Interviewer: The target is a TIGR04076 family protein from Oscillospiraceae: MGSIPTRSTKEREEVFFSEISSSFSTLILLQGGRPPMKKVRITVMKMARYEDLIASYENPIEHACDMQLGQVFVANGWEKPDGLCTSAWESMSPFVMALAHGGTDFYDGWMKNPASAMISCNDGFRPVSFLLEALDEDAD

The starting minibinder is: GRKLERLLAIARREIRIAETIARILPDIPVPFVVLGDSFERIMRAAKEAGLSREELRRLAKLFLEAAEELEELYEELRQ

Here is the predicted structure of the unmutated complex.
Amino acid sequence: MGSIPTRSTKEREEVFFSEISSSFSTLILLQGGRPPMKKVRITVMKMARYEDLIASYENPIEHACDMQLGQVFVANGWEKPDGLCTSAWESMSPFVMALAHGGTDFYDGWMKNPASAMISCNDGFRPVSFLLEALDEDAD
Amino acid sequence: GRKLERLLAIARREIRIAETIARILPDIPVPFVVLGDSFERIMRAAKEAGLSREELRRLAKLFLEAAEELEELYEELRQ
């Protein structure tokens, strides 16, 4: 019984990658060549405070949100803009990435401007509302 | 290794983002474009970091499964 050559790890990996690449390539080709990813503007539009809920349910602690009304951030790809709250970024990331790739009309008619979204942070006592807008400028 | 676990965490997060887009936007191409962009970036980073073939296979498998789930979702919606 000689050493019957088994498919090498490299050969098995190449077959696997070919199957993966073919699947993604088919999906990408069906989509066609898409424009480059766009930048997305993120603006602090409102900072609410629900005194009744705070009084009833929150311990008296200082919760420092560093956002300020009118503050502007620009998302440039997948990275969270410096200074933007991580909780807010988690809430908005799907909308940011969709807008960056030309997605419009969230929830079939939600926004008056289809190339936008209104997303809050996760703070139920002091929610901050952010307006997201696709820009014409390409992401870097 | 630690590099694999970090890339797996990033991949899972970006896959969840693509899946969420499919639920909030009826535009069929966009979730697949986002998934493909994530796949290419993460596999490139993994190769540059010197991950083994087995480690690359584990990362790629997450993306294949995600693509299949998105395809199934859109097949169901087309009915």
């Amino acid at each position: 019984m000689g050493s019957i050559p088994t498919r090498s790890t490299k050969e098995r990996e190449e077959v696997f990658f070919s199957e993966i690449s073919s699947s993604f390539s088919t999906l990408i080709l069906l989509q066609g060549g898409r424009p480059p990813m766009k930048k997305v503007r993120i603006t602090v539009m409102k900072m609410a405070r629900y005194e009744d809920l705070i009084a009833s349910y929150e311990n008296p602690i200082e919760h420092a949100c560093d956002m300020q009304l009118g503050q502007v951030f620009v998302a440039n790809g997948w990275e969270k803009p410096d200074g933007l709250c991580t909780s807010a970024w988690e809430s908005m990331s799907p909308f940011v990435m969709a807008l960056a790739h030309g997605g419009t009309d969230f929830y079939d008619g939600w926004m008056k401007n289809p190339a936008s979204a209104m997303i809050s942070c996760n703070d139920g006592f002091r929610p901050v509302s952010f307006l997201l807008e696709a820009l014409d400028e390409d992401a870097d | 290794g630690r590099k694999l676990e970090r890339l797996l965490a990033i991949a899972r997060r970006e896959i969840r983002i693509a899946e969420t887009i499919a639920r909030i936007l009826p535009d069929i191409p966009v979730p697949f474009v986002v998934l493909g962009d994530s796949f290419e970036r993460i596999m490139r980073a993994a190769k540059e970091a010197g991950l083994s073939r087995e480690e690359l296979r584990r990362l790629a498998k997450l993306f294949l499964e995600a693509a299949e789930e998105l395809e199934e979702l859109y097949e169901e919606l087309r009915q």

Every structure and binding outcome discussed here is computed, not measured.

The first step changes binder Leu25 to Met and Leu35 to Lys. Leu25, in a loop, touches target Gly103, Thr104 and Phe106; Leu35, in helix 2, touches target Phe24. Will the target be bound less tightly?

Designer: Yes, far less tightly, by prediction, so the starting design remains the baseline. No reliable pose emerges. A charge beside an aromatic ring may be responsible, but neither edit is isolated.

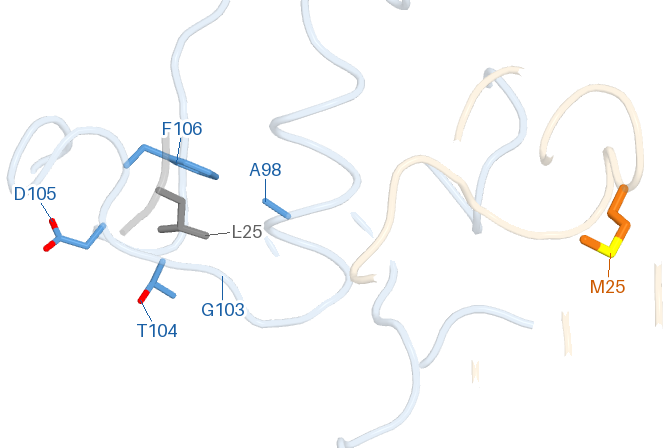
Leu25 to Met overlaid on the earlier pose, old side chain gray and new orange, with target Gly103, Thr104 and Phe106 in blue. These views use one predicted model apiece and draw its polar contacts as dashes; some don't hold up in repeat predictions, and the text doesn't count them.

Interviewer: Binder Ile24, in helix 1, contacts target Pro94, Phe95, Phe106 and Tyr107; binder Val30, in helix 2, meets target Ala98 and Gly103. Could Ile24 to Lys with Val30 to Ala weaken the interaction?

Designer: Yes, it likely weakens it greatly. Both replacements only graze the target, and binder Leu25 loses contacts too. Lost hydrophobic packing probably outweighs a new salt bridge elsewhere.

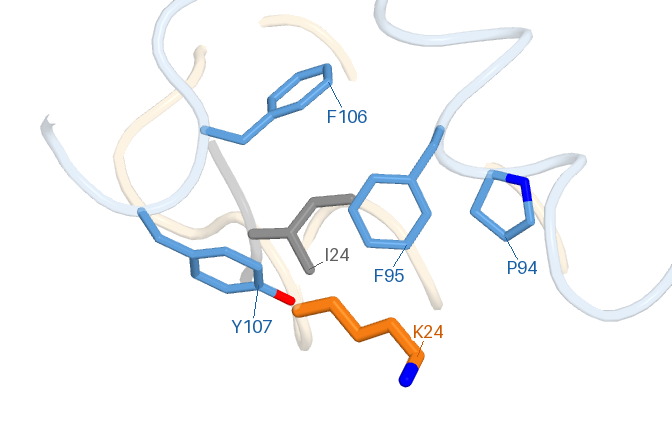
Ile24 to Lys beside target Phe95 and Tyr107.

Interviewer: Suppose we change binder Leu25 to Val, beside target Phe106, and Lys47 to Arg, at a helix 2 position without steady contact. Would the binder become poorer?

Designer: No, it is predicted to improve, and both edits enter the baseline. Val25 keeps only target Phe106, while binder Pro26 gains target Asp105. The shorter side chain may let the loop settle, though Arg47 could contribute.

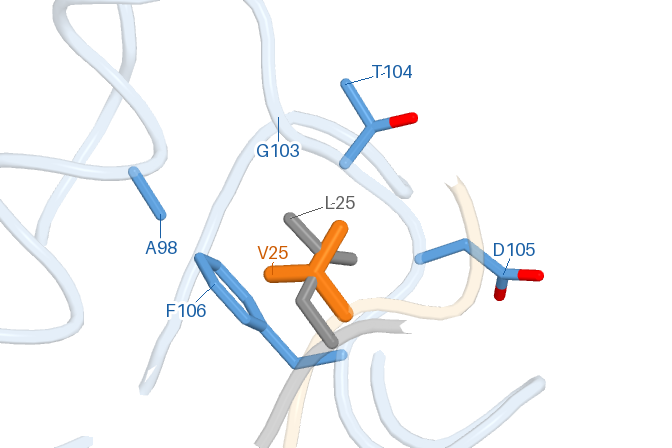
Leu25 to Val beside target Asp105 and Phe106.

Interviewer: Binder Ile17, in helix 1, rests against target Trp78, Ser93, Pro94 and Met97; binder Met43, in helix 2, brushes target Phe16. Could Ile17 to Asn with Met43 to Phe cost some grip?

Designer: Yes, the modelled grip loosens sharply. The pose shifts, and Phe43 reaches target Phe17 and Ile20. Asn17 hydrogen-bonds to target Ser93 but loses Trp78 and Met97, suggesting that this patch prefers a nonpolar partner.

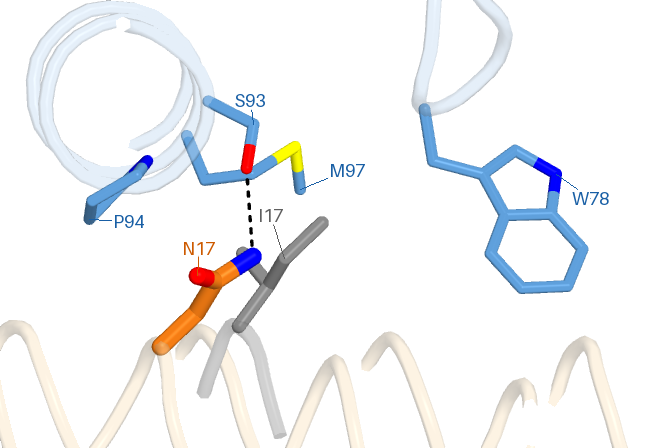
Ile17 to Asn beside target Trp78, Ser93 and Met97.

Interviewer: Binder Ile21, in helix 1, sits against target Pro94, Met97 and Ala98; binder Phe32, in helix 2, has no steady partner. Is Ile21 to Asn with Phe32 to Ala beneficial, detrimental or neutral?

Designer: Strongly detrimental, in the prediction. Ala32 touches target Ile28, but Asn21 only skims the old patch. An amide probably suits that nonpolar surface poorly.

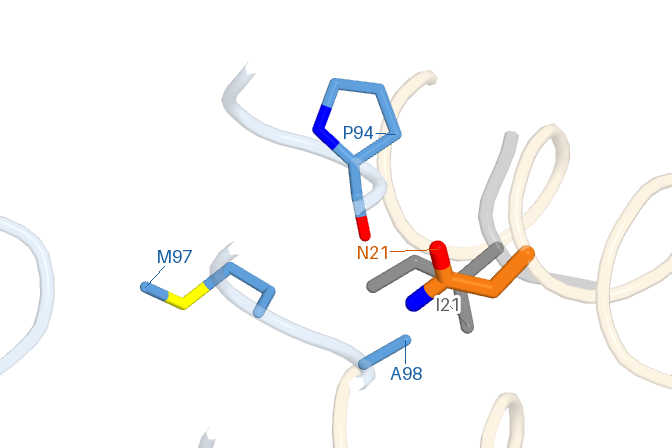
Ile21 to Asn beside target Pro94, Met97 and Ala98.

Interviewer: Say we change binder Pro26 to Lys and Leu64 to Tyr. The loop proline touches target Asp105, and the helix 3 leucine touches target Ile20. Gain, loss or no real change?

Designer: No real change is predicted, so the baseline stays. Lys26 forms a salt bridge with target Asp108, and Tyr64 spreads over target Phe17, Ile20, Ser21, Thr26 and Leu29. The added contacts bring no evident benefit.

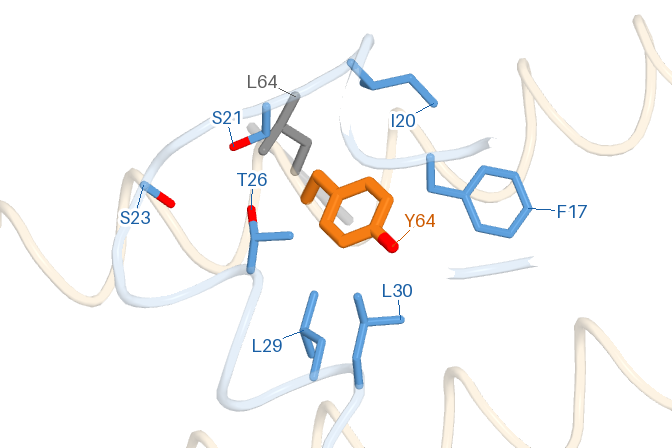
Leu64 to Tyr beside target Phe17, Ile20 and Leu29.

Interviewer: Next come binder Ile21 to Lys, facing target Pro94, Met97 and Ala98, and Leu64 to Glu, facing target Ile20. Will the target be bound less tightly?

Designer: Yes, much weaker binding is expected. The binder cannot be placed with confidence. Both edits put charges against nonpolar surfaces, where shedding water is presumably costly.

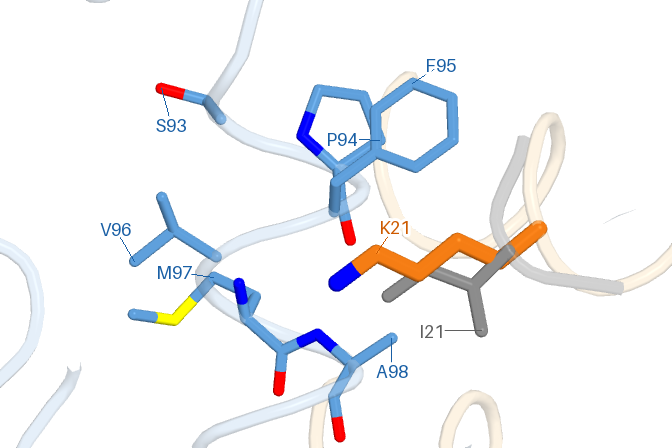
Ile21 to Lys overlaid on the earlier pose, beside target Pro94, Met97 and Ala98.

Interviewer: Binder Ile24 lies against target Phe95, Phe106 and Tyr107, while binder Phe39, in helix 2, lacks steady contact. Could Ile24 to Val with Phe39 to Leu weaken the interaction?

Designer: Yes, the prediction is weaker. Val24 keeps those partners and the backbone hydrogen bond to target Tyr107, and Leu39 gains target Phe17 and Leu29. The contacts don't explain the decline.

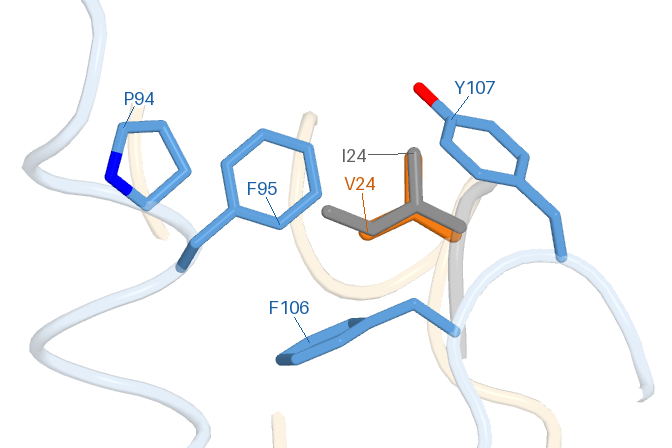
Ile24 to Val beside target Phe95, Phe106 and Tyr107.

Interviewer: Binder Glu14, in helix 1, touches target Trp78; binder Val33, in helix 2, touches target Arg34 and His101. With Glu14 to Asp and Val33 to Asp, would the binder be poorer?

Designer: No, it should be about as good, and neither edit is kept. Both aspartates retain those partners, though binder Arg13 loses its hydrogen bond to target Ser93. Both positions seem to tolerate a short acid.

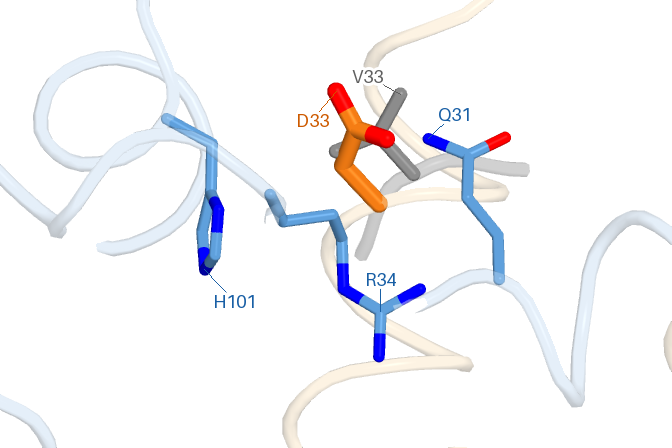
Val33 to Asp beside target Arg34 and His101.

Interviewer: Could binder Phe32 to Tyr with Val33 to Ser cost some grip? Phe32 has no steady partner, and Val33 meets target Arg34 and His101.

Designer: No, the predicted grip tightens, and both edits join the baseline. Ser33 hydrogen-bonds to target His101, and binder Asp27 to the backbone of target Thr104. These bonds may explain the gain, though Tyr32, still without steady contact, could help indirectly.

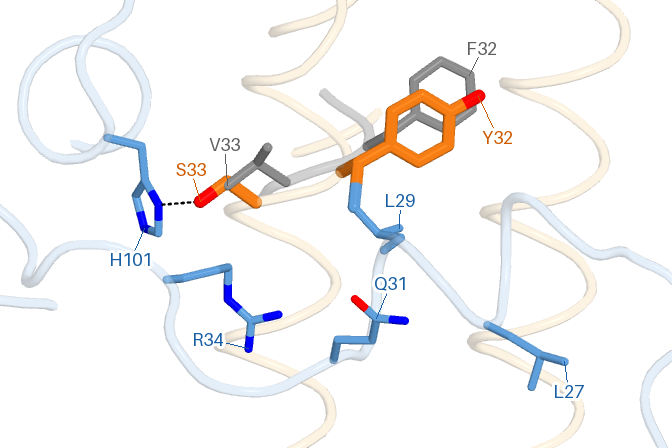
Val33 to Ser and Phe32 to Tyr near target Gln31, Arg34 and His101.

Interviewer: Say we change binder Val25 to Leu, beside target Phe106, and Ala67 to Leu, where helix 3 grazes target Leu29. Gain, loss or no real change?

Designer: A predicted loss. Leu25 regains target Gly103 and Thr104, and Leu67 reaches target Phe24 and Leu27. However, the pose shifts, and binder Pro26 and Asp27 lose their contacts. Either larger side chain might displace the loop.

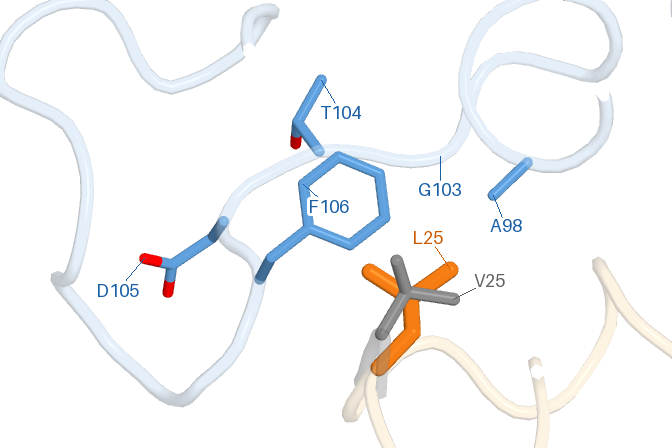
Val25 to Leu beside target Gly103, Thr104 and Phe106.

Interviewer: Binder Arg41, in helix 2, leans on target Trp78; binder Ala66, in helix 3, has no steady contact. Choose a label for Arg41 to His with Ala66 to Gly: beneficial, detrimental or neutral.

Designer: Neutral, as computed, leaving the baseline unchanged. His41 still meets target Trp78 in a shifted pose. New packing along helix 2 may offset the loss of binder Asp27's hydrogen bond.

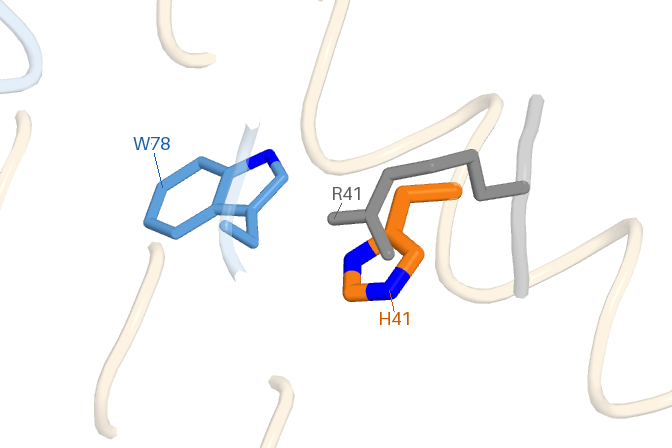
Arg41 to His beside target Trp78.

Interviewer: Binder Glu14 and Ile17 both touch target Trp78, and Ile17 also meets target Pro94 and Met97. Will the target be held less tightly after Glu14 to Leu and Ile17 to Val?

Designer: Yes, far less tightly in the model. Leu14 keeps target Trp78, but Val17 loses it, the pose shifts, and binder Asp27's hydrogen bond disappears. Together the edits may unseat helix 1.

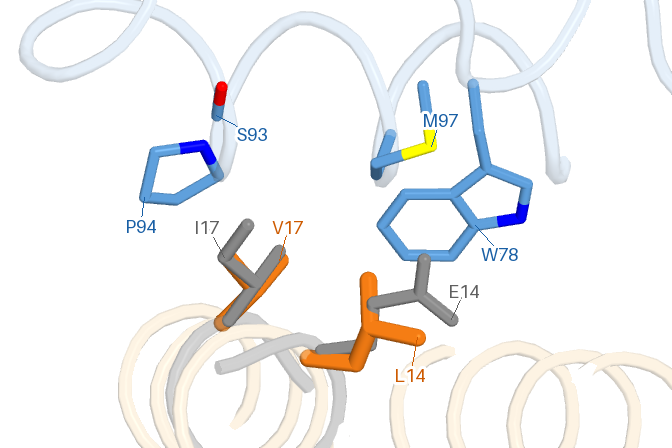
Ile17 to Val and Glu14 to Leu beside target Trp78, Pro94 and Met97.

Interviewer: This step pairs binder Ile17 to Val, on that same patch, with Val25 to Thr, beside target Phe106. Could that weaken the interaction?

Designer: Unlikely; it is expected to stay similar, and the baseline stands. Val17 now keeps target Trp78, and Thr25 hydrogen-bonds to the backbone of target Thr104. That casts suspicion on Leu14 in the previous step, unless Thr25 is compensating here.

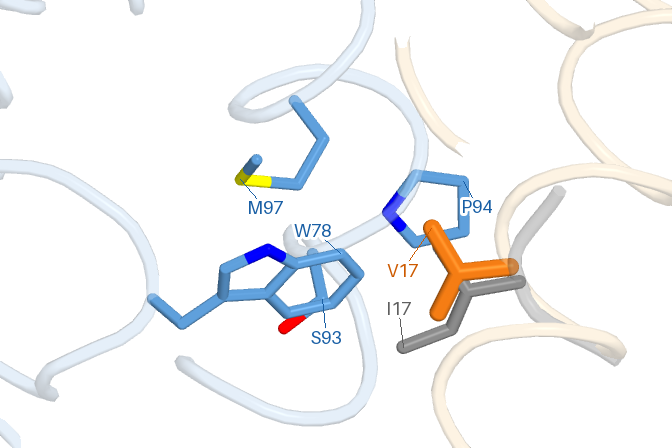
Ile17 to Val beside target Trp78, Ser93, Pro94 and Met97.

Interviewer: Suppose we change binder Ile21 to Met, against target Pro94, Met97 and Ala98, and Ser33 to Leu, where the serine bonds to target His101. Would the binder become poorer?

Designer: Yes, much poorer, by prediction. Met21 keeps the same neighbours, and Leu33 touches target Arg34 and His101, but the hydrogen bonds from binder positions 33 and 27 vanish. That loss, or methionine's different shape, may be the cause.

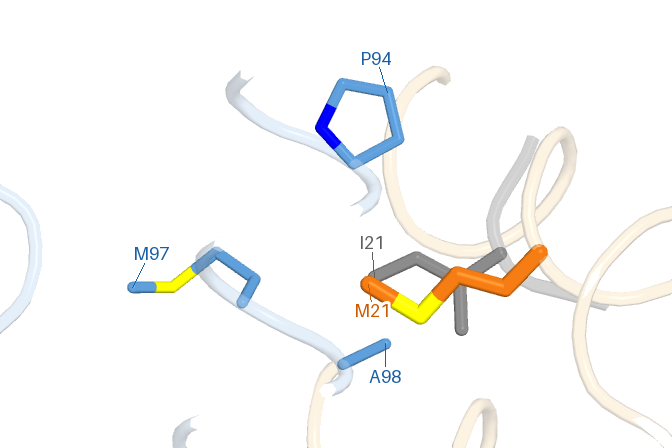
Ile21 to Met beside target Pro94, Met97 and Ala98.

Interviewer: In helix 3, binder Arg57 touches target Phe16, and binder Ala60 touches target Phe16 and Ile20. Could Arg57 to Lys with Ala60 to Val cost some grip?

Designer: No, the modelled grip stays about the same, and neither edit is adopted. Lys57 keeps target Phe16, and Val60 keeps target Ile20. This surface appears to accept conservative changes.

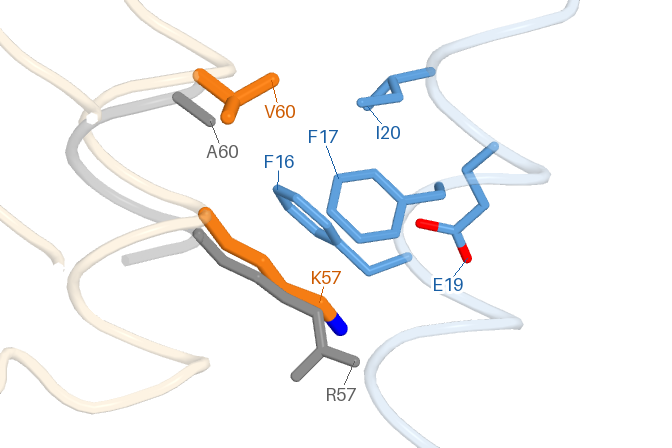
Ala60 to Val and Arg57 to Lys beside target Phe16 and Ile20.

Interviewer: Binder Val34, in helix 2, contacts target Trp78 and His101; binder Leu64 contacts target Ile20. Is Val34 to Ala with Leu64 to Phe beneficial, detrimental or neutral?

Designer: Neutral in the prediction, so the baseline holds. The pose shifts, Ala34 keeps both partners, and Phe64 meets target Ser23, Phe24 and Leu27. New packing may balance the loss of binder Ser33's hydrogen bond.

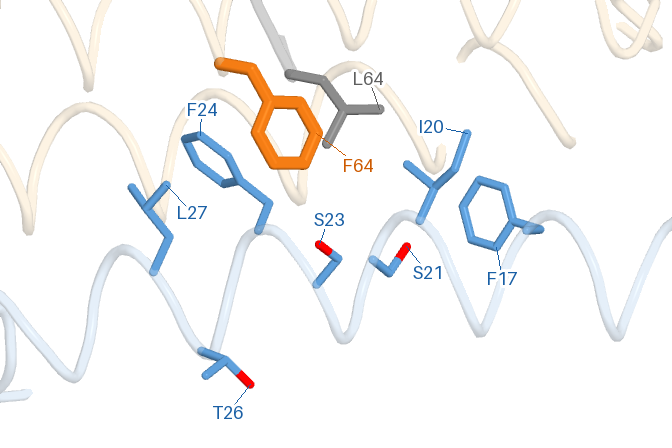
Leu64 to Phe beside target Ser23, Phe24 and Leu27.

Interviewer: Say we introduce binder Leu35 to Gln and Glu68 to Lys. Leu35 only brushes target Leu29, and Glu68, in helix 3, grazes target Ser23. Gain, loss or no real change?

Designer: A large predicted loss, with no dependable pose. Such light contacts don't explain it. Leu35 may support the binder's own fold, which would also fit the result with lysine there.

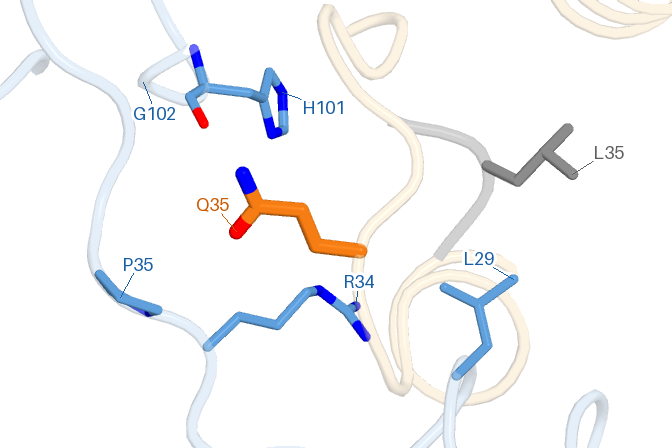
Leu35 to Gln overlaid on the earlier pose, near target Leu29, Arg34 and His101.

Interviewer: Consider binder Ile24 to Trp, against target Phe95, Phe106 and Tyr107, with Leu64 to Thr, against target Ile20. Will the target be bound less tightly?

Designer: Yes, far less tightly, as modelled. The pose shifts, and Thr64 meets target Ser23. Trp24 keeps the backbone bond but trades target Phe106 for Pro94. Its ring may be too bulky, though lost packing at binder position 64 could also matter.

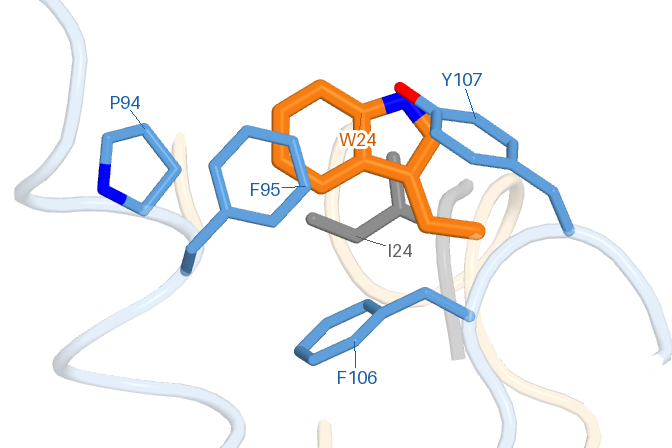
Ile24 to Trp beside target Pro94, Phe95, Phe106 and Tyr107.

Interviewer: Which design is best overall?

Designer: The predictions favor the one carrying Leu25 to Val, Lys47 to Arg, Phe32 to Tyr and Val33 to Ser: GRKLERLLAIARREIRIAETIARIVPDIPVPYSVLGDSFERIMRAAREAGLSREELRRLAKLFLEAAEELEELYEELRQ

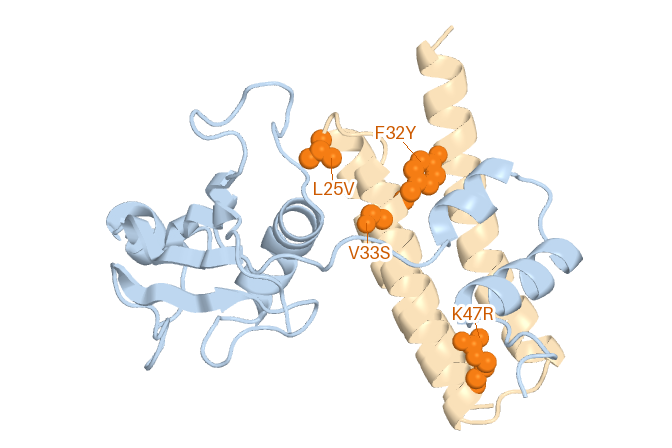
The final complex, target pale blue and binder pale orange, with side chains that differ from the start as orange spheres.

Interviewer: What does this target want from a binder?

Designer: Because the edits come in pairs, single-position lessons are inferences. The predictions favor branched, nonpolar side chains on helix 1: isoleucine, or possibly valine, at 17 against target Trp78, Pro94 and Met97; isoleucine at 21 against target Pro94, Met97 and Ala98; and isoleucine at 24 against target Phe95, Phe106 and Tyr107, with a backbone bond to the last.

They also favor compact valine or threonine at binder position 25, beside target Phe106, and serine at 33, bonding to target His101. Helix 3, around target Phe16 and Ile20, seems more permissive, accepting leucine or an aromatic ring at binder position 64.

They disfavor designs with polar or charged replacements at binder positions 17, 21, 24 or 35, and those with leucine at 14, methionine at 21 or tryptophan at 24. Extra contacts alone do not reliably improve predicted binding.